Engineer: One aspartate of our target, the bacterial ribonuclease VapC, pairs with two positive side chains of the starting nanobody at once.

The target is: MSHCVLDCSAALSWVLPGESDAATDALLDTVAAAGAVAPALWPFEVANVLLMAERRGRIMPAERQQALVLLGELQIHIDGQAVARAWTDTLALAQVHRLTVYDASYLELAVRLGLPLASRDMELRSAASACGVSLSI

The nanobody is: EVKLVESGGGLVQPGGSLRLSCAASGFTFGSYYMGWYRQTPGKQRDLVADISTRGSPNYGDSVKGRFTISRDNTKNTVYLQMNSLKPEDTAVYYCAAIRLKDLEPYYWGQGTQVTVSS

Predicted starting complex, target first:
Amino acid sequence: MSHCVLDCSAALSWVLPGESDAATDALLDTVAAAGAVAPALWPFEVANVLLMAERRGRIMPAERQQALVLLGELQIHIDGQAVARAWTDTLALAQVHRLTVYDASYLELAVRLGLPLASRDMELRSAASACGVSLSI
Amino acid sequence: EVKLVESGGGLVQPGGSLRLSCAASGFTFGSYYMGWYRQTPGKQRDLVADISTRGSPNYGDSVKGRFTISRDNTKNTVYLQMNSLKPEDTAVYYCAAIRLKDLEPYYWGQGTQVTVSS
Repeated sequence: MSHCVLDCSAALSWVLPGESDAATDALLDTVAAAGAVAPALWPFEVANVLLMAERRGRIMPAERQQALVLLGELQIHIDGQAVARAWTDTLALAQVHRLTVYDASYLELAVRLGLPLASRDMELRSAASACGVSLSI
Repeated sequence: EVKLVESGGGLVQPGGSLRLSCAASGFTFGSYYMGWYRQTPGKQRDLVADISTRGSPNYGDSVKGRFTISRDNTKNTVYLQMNSLKPEDTAVYYCAAIRLKDLEPYYWGQGTQVTVSS
């Protein structure tokens, strides 16, 4: 059973320099033990941010590769149902909560599975709170 | 309402120093990277420096060693100390709040002019 729906911003806190704190470290321990779930978008978002961090000189290519290896060792389950909901439930949540549809895919997954949403993105956290699925990190 | 308000710009001679400040409100400051960008007329905004939520700085090549970015999360303020200023540093300097999720500026200030000339 997965612990939470994992937004890429929460996972990136584990691998980008200067992003971690006690709360994100505790989340890592829990996710390493219990796993997490994410929509199909998640691995693309992770890869993109690591590439942008490298292009801005914040990390070296080797650090990007190491980050992907470390994240790949976690049991992050990609939900297979989220794509089918993109134009229905997900779009509706994006409209109601004034999110991008990409961000709303995380919210839709958390609501549908009854799991808390772990995110460091302010707008997504606020929407999760409004839906009763927020996780403090 | 999100606000980013820059201050500290002005006219300075080559070799001089300025300290820019950016006061932030209307969002959770500690959850964003903060950055300084600069723009000359007819050109795109270029990254000068950014700083992680916990204070880890990063600099563009042309300013490394001369500029220092810092943040004070208790005052919701980011700073740019600019030393050894050169005429090519002349630009409008913008404060930005950067989303971790995509590392793109999400909120912008109005800008402050820095002019370096004899």

Analyst: That is target D103, part of an acidic cluster with D7, E45 and D121. Numbering runs sequentially along each chain, not by an antibody scheme. Every structure and every effect on binding here is computed rather than measured.

Engineer: Call the best design so far the template. Binder S52 and R54 hydrogen-bond to the backbone of target G18, and R54 salt-bridges target D21. Does S52→N/R54→W improve or worsen binding?

Analyst: It worsens predicted binding. No reliable pose emerges; losing the salt bridge may contribute, but either substitution could be responsible.

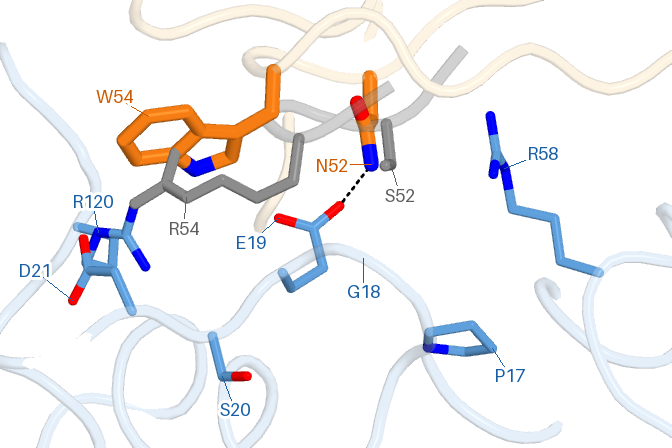
S52→N/R54→W near target G18 and D21, with old side chains gray, new ones orange and target residues blue. Dashes in these pictures mark polar contacts in a single prediction; only those that persist from model to model count as bonds in the text.

Engineer: Binder N58 hydrogen-bonds to the backbone of target R56 and rests against target R58. Verdict on N58→K?

Analyst: Predicted to be detrimental, with no dependable pose. A lysine beside two arginines plausibly meets repulsion.

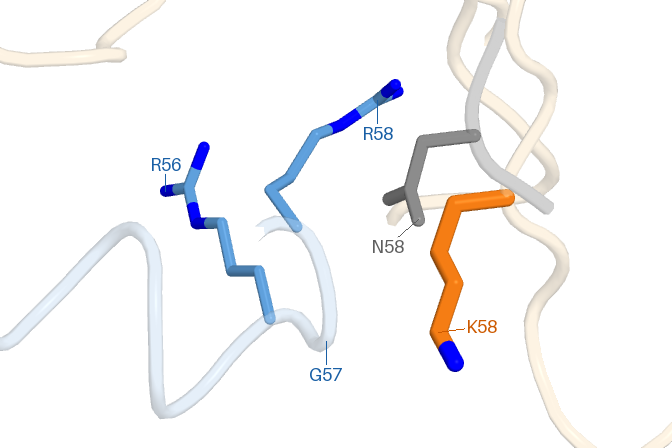
N58→K beside target R56, G57 and R58.

Engineer: Binder D102 only grazes target V49 and M52. Is D102→S likely to make the nanobody stickier?

Analyst: Yes, it is predicted to be far stickier, and becomes the template. Serine brushes the same residues plus target N48, while binder K101 settles against target D103. Removing a negative charge near the acidic cluster may explain the gain.

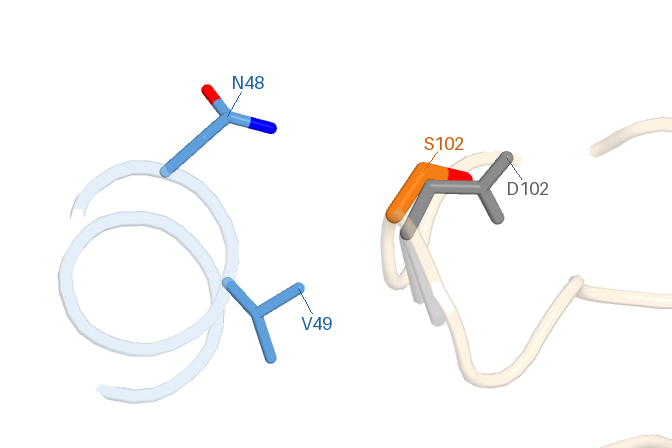
D102→S beside target N48 and V49.

Engineer: Binder P57 brushes target R58, and binder K101 salt-bridges target D7, E45 and D103. Does P57→A/K101→R help or hurt?

Analyst: It hurts, by prediction. Arginine keeps those bridges but loses lysine's close fit against target D7 and C8. Its broader tip may suit the cluster less well, though losing proline's rigidity could also matter.

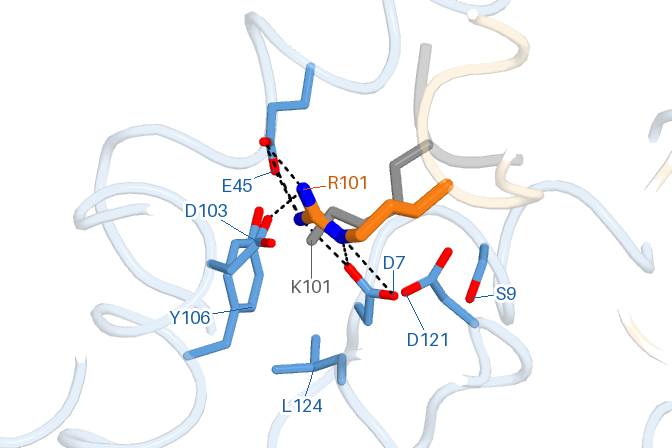
K101→R among target D7, E45, D103 and D121.

Engineer: Binder R99 salt-bridges target D103 and D121, while binder Y106 skims target T100. Your verdict on R99→H/Y106→D?

Analyst: Beneficial in the model, so both join the template. H99 only grazes target D121, and D106 has no lasting contact. Binder L100 and K101 now lean on target S9, and binder S52 hydrogen-bonds to target E19. These contacts don't clearly explain a gain that comes despite lost salt bridges.

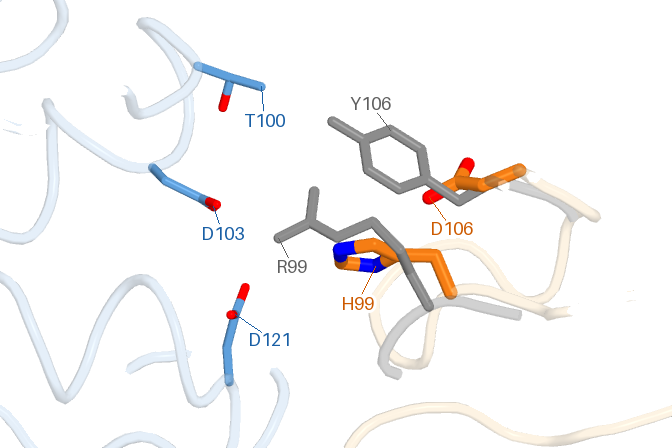
R99→H/Y106→D near target T100, D103 and D121.

Engineer: Binder D50 salt-bridges target R58, and binder K101 still engages the acidic cluster. Would D50→I/K101→F be stickier?

Analyst: No, it is predicted to be far less sticky, without a convincing pose. Both substitutions replace a charged partner with a hydrophobic group, probably leaving target charges unpaired.

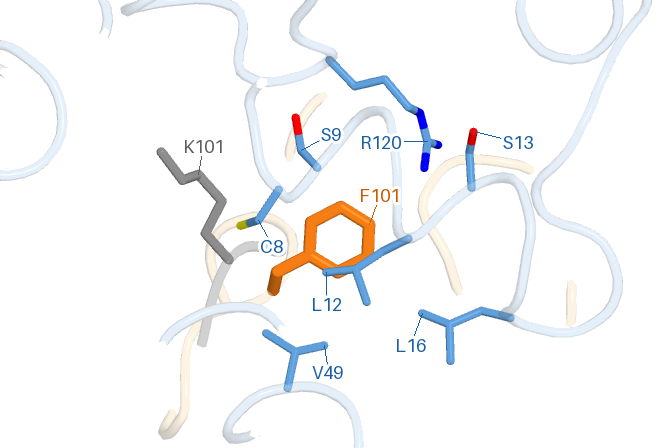
K101→F, overlaid on the template's pose, near target C8, S9 and L12.

Engineer: Binder S31 lies against target M122. Does S31→W improve or worsen binding?

Analyst: It greatly worsens computed binding. The pose is uncertain, but tryptophan may simply be too large for this spot in CDR1.

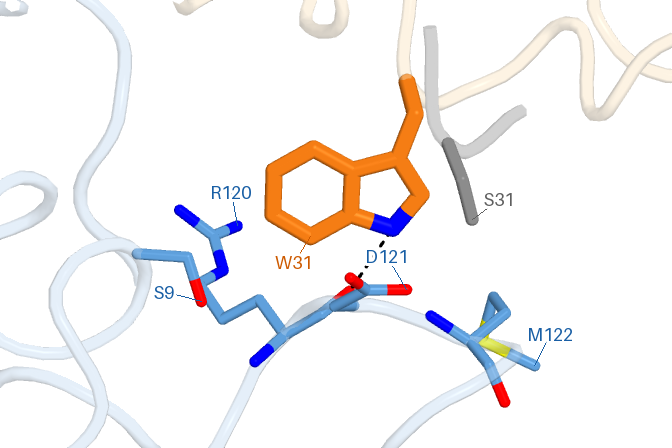
S31→W near target R120, D121 and M122.

Engineer: Back to binder N58, with its hydrogen bond to the backbone of target R56. Verdict on N58→L?

Analyst: Strongly detrimental in the prediction. Leucine lies against target R56, G57 and R58, but its side chain cannot hydrogen-bond. Since it is close to asparagine in size, polarity probably matters here.

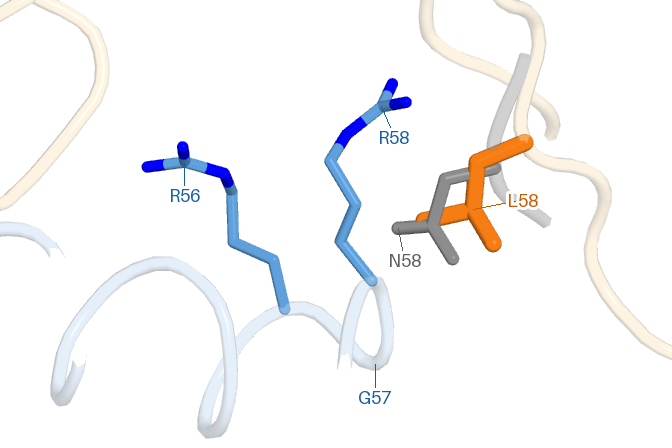
N58→L beside target R56, G57 and R58.

Engineer: Binder S56 hydrogen-bonds through its backbone to target R58, and binder H99 grazes target D121. Is S56→Y/H99→N likely to be stickier?

Analyst: No, it is expected to be less sticky. Tyrosine keeps the backbone bond and reaches target P17 and G18, while N99 makes no stable contact. Binder K101 loses its bridge to target E45, though the contacts don't establish a cause.

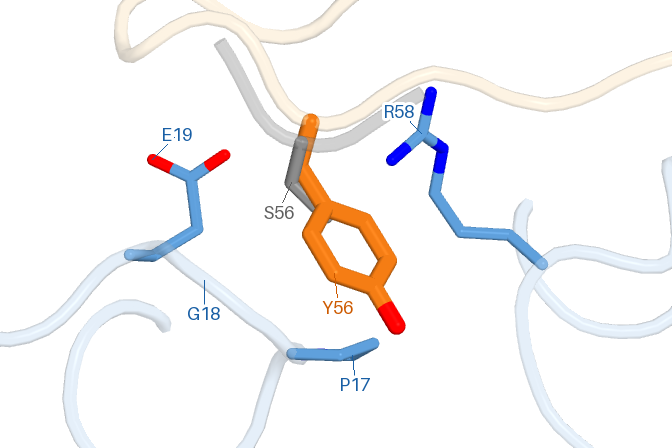
S56→Y near target P17, G18 and R58.

Engineer: This round is N58→E/K101→R. The asparagine touches target R56 and R58, the lysine the acidic cluster. Better or worse?

Analyst: Far worse in predicted binding, with no trustworthy pose. Glutamate's charge should suit the arginines, so its length may be the problem. K101→R has now appeared in two losing pairs, but never alone.

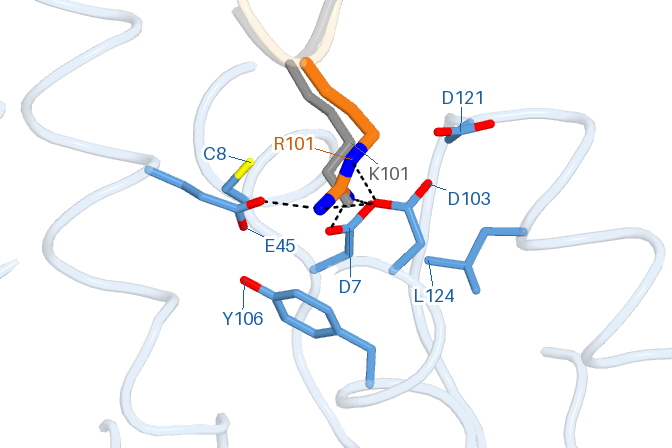
K101→R among target D7, C8, E45 and D103.

Engineer: Binder R54 salt-bridges target D21 and bonds to the backbone of target E19, but sits near the positive target R120. Verdict on R54→D?

Analyst: Detrimental, as modelled. Aspartate contacts target G18 instead, and binder S52 loses its bond to target E19. Pairing with this acidic loop seems to outweigh repulsion from target R120.

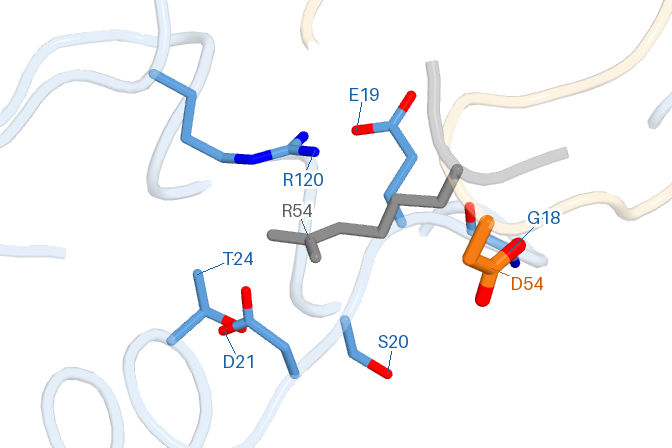
R54→D near target G18, E19, D21 and R120.

Engineer: Binder L103 nestles against target V49 and A53. Would L103→I make it stickier?

Analyst: No, the prediction is less sticky. Isoleucine meets target N48 and M52 instead. Branching nearer the backbone probably fits this helical surface less well, despite similar hydrophobicity.

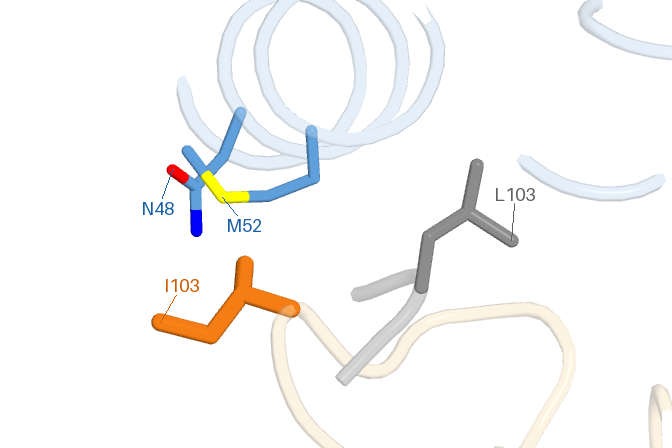
L103→I near target N48 and M52, with the old binder overlaid on the new pose.

Engineer: Binder S31 touches target M122, and binder L100 touches target S9. Does S31→N/L100→F improve or worsen binding?

Analyst: It worsens modelled binding. N31 hydrogen-bonds to target D121 and the backbone of M122, and F100 extends to target L12 and V49. However, binder Y33 and R54 lose hydrogen bonds to target E19. The larger ring may shift the neighbouring loops, though this round cannot separate the substitutions.

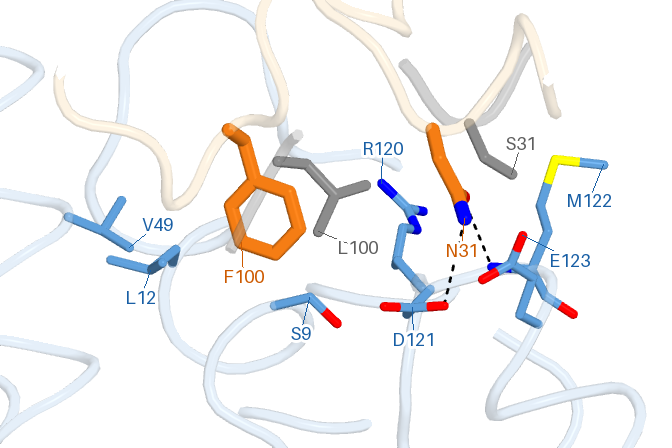
S31→N/L100→F near target S9, L12, V49, D121 and M122.

Engineer: Binder N58 still contacts target R56 and R58, and binder L100 target S9. Verdict on N58→D/L100→M?

Analyst: Predicted to be about neutral, so the template stays. D58 remains against target R58 without the backbone bond, and M100 adds contact with target R120. Aspartate's similar size and complementary charge may make up for the bond, or the substitutions may offset each other.

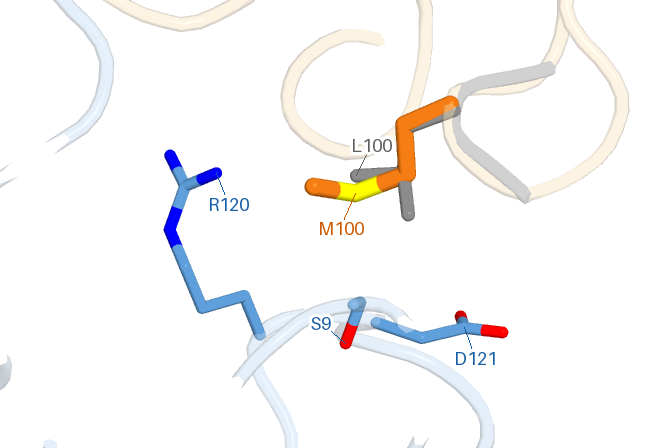
L100→M near target S9, R120 and D121.

Engineer: Binder S31 rests on target M122, and the backbone of binder S56 bonds to target R58. Is S31→N/S56→A likely to be stickier?

Analyst: Yes, far stickier by prediction, and it becomes the template. N31 again hydrogen-bonds to target D121 and the backbone of M122, while alanine keeps the bond to target R58. Binder T28 gains a hydrogen bond to target E123, and binder Y37 one to target R56. Asparagine's polar reach plausibly helps, but it also appears in a losing pair, so it cannot take sole credit.

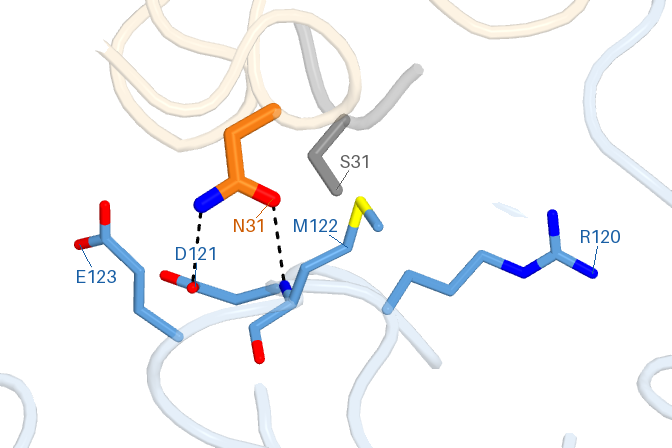
S31→N beside target D121, M122 and E123.

Engineer: Which design comes out best overall?

Analyst: That one, carrying S31→N/S56→A/R99→H/D102→S/Y106→D. It is predicted to bind far better than the start, with a confidently modelled interface.

Its sequence is: EVKLVESGGGLVQPGGSLRLSCAASGFTFGNYYMGWYRQTPGKQRDLVADISTRGAPNYGDSVKGRFTISRDNTKNTVYLQMNSLKPEDTAVYYCAAIHLKSLEPDYWGQGTQVTVSS

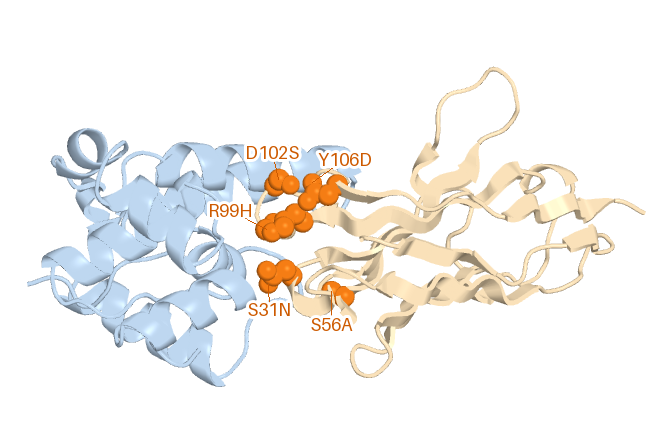
The final complex, with the target pale blue, the binder pale orange and side chains that differ from the start as orange spheres.

Engineer: So what does this target want from a binder?

Analyst: The predictions favor matching charge patch by patch. Binder K101 pairs with target D7 and D103, binder R54 with target D21, and binder D50 with target R56 and R58. Beside those arginines, binder position 58 seems to want a short polar side chain. Binder leucines suit the remaining surface, L100 on target S9 and L103 on target V49 and A53. The best design also combines asparagine at 31, reaching target D121 and M122, with small, uncharged residues at binder positions 56 and 102.

On the binder, the predictions argue against aspartate at 54 or 102, tryptophan at 31, lysine or leucine at 58, and isoleucine at 103. Replacing K101 also looks risky, though that evidence comes only from paired substitutions.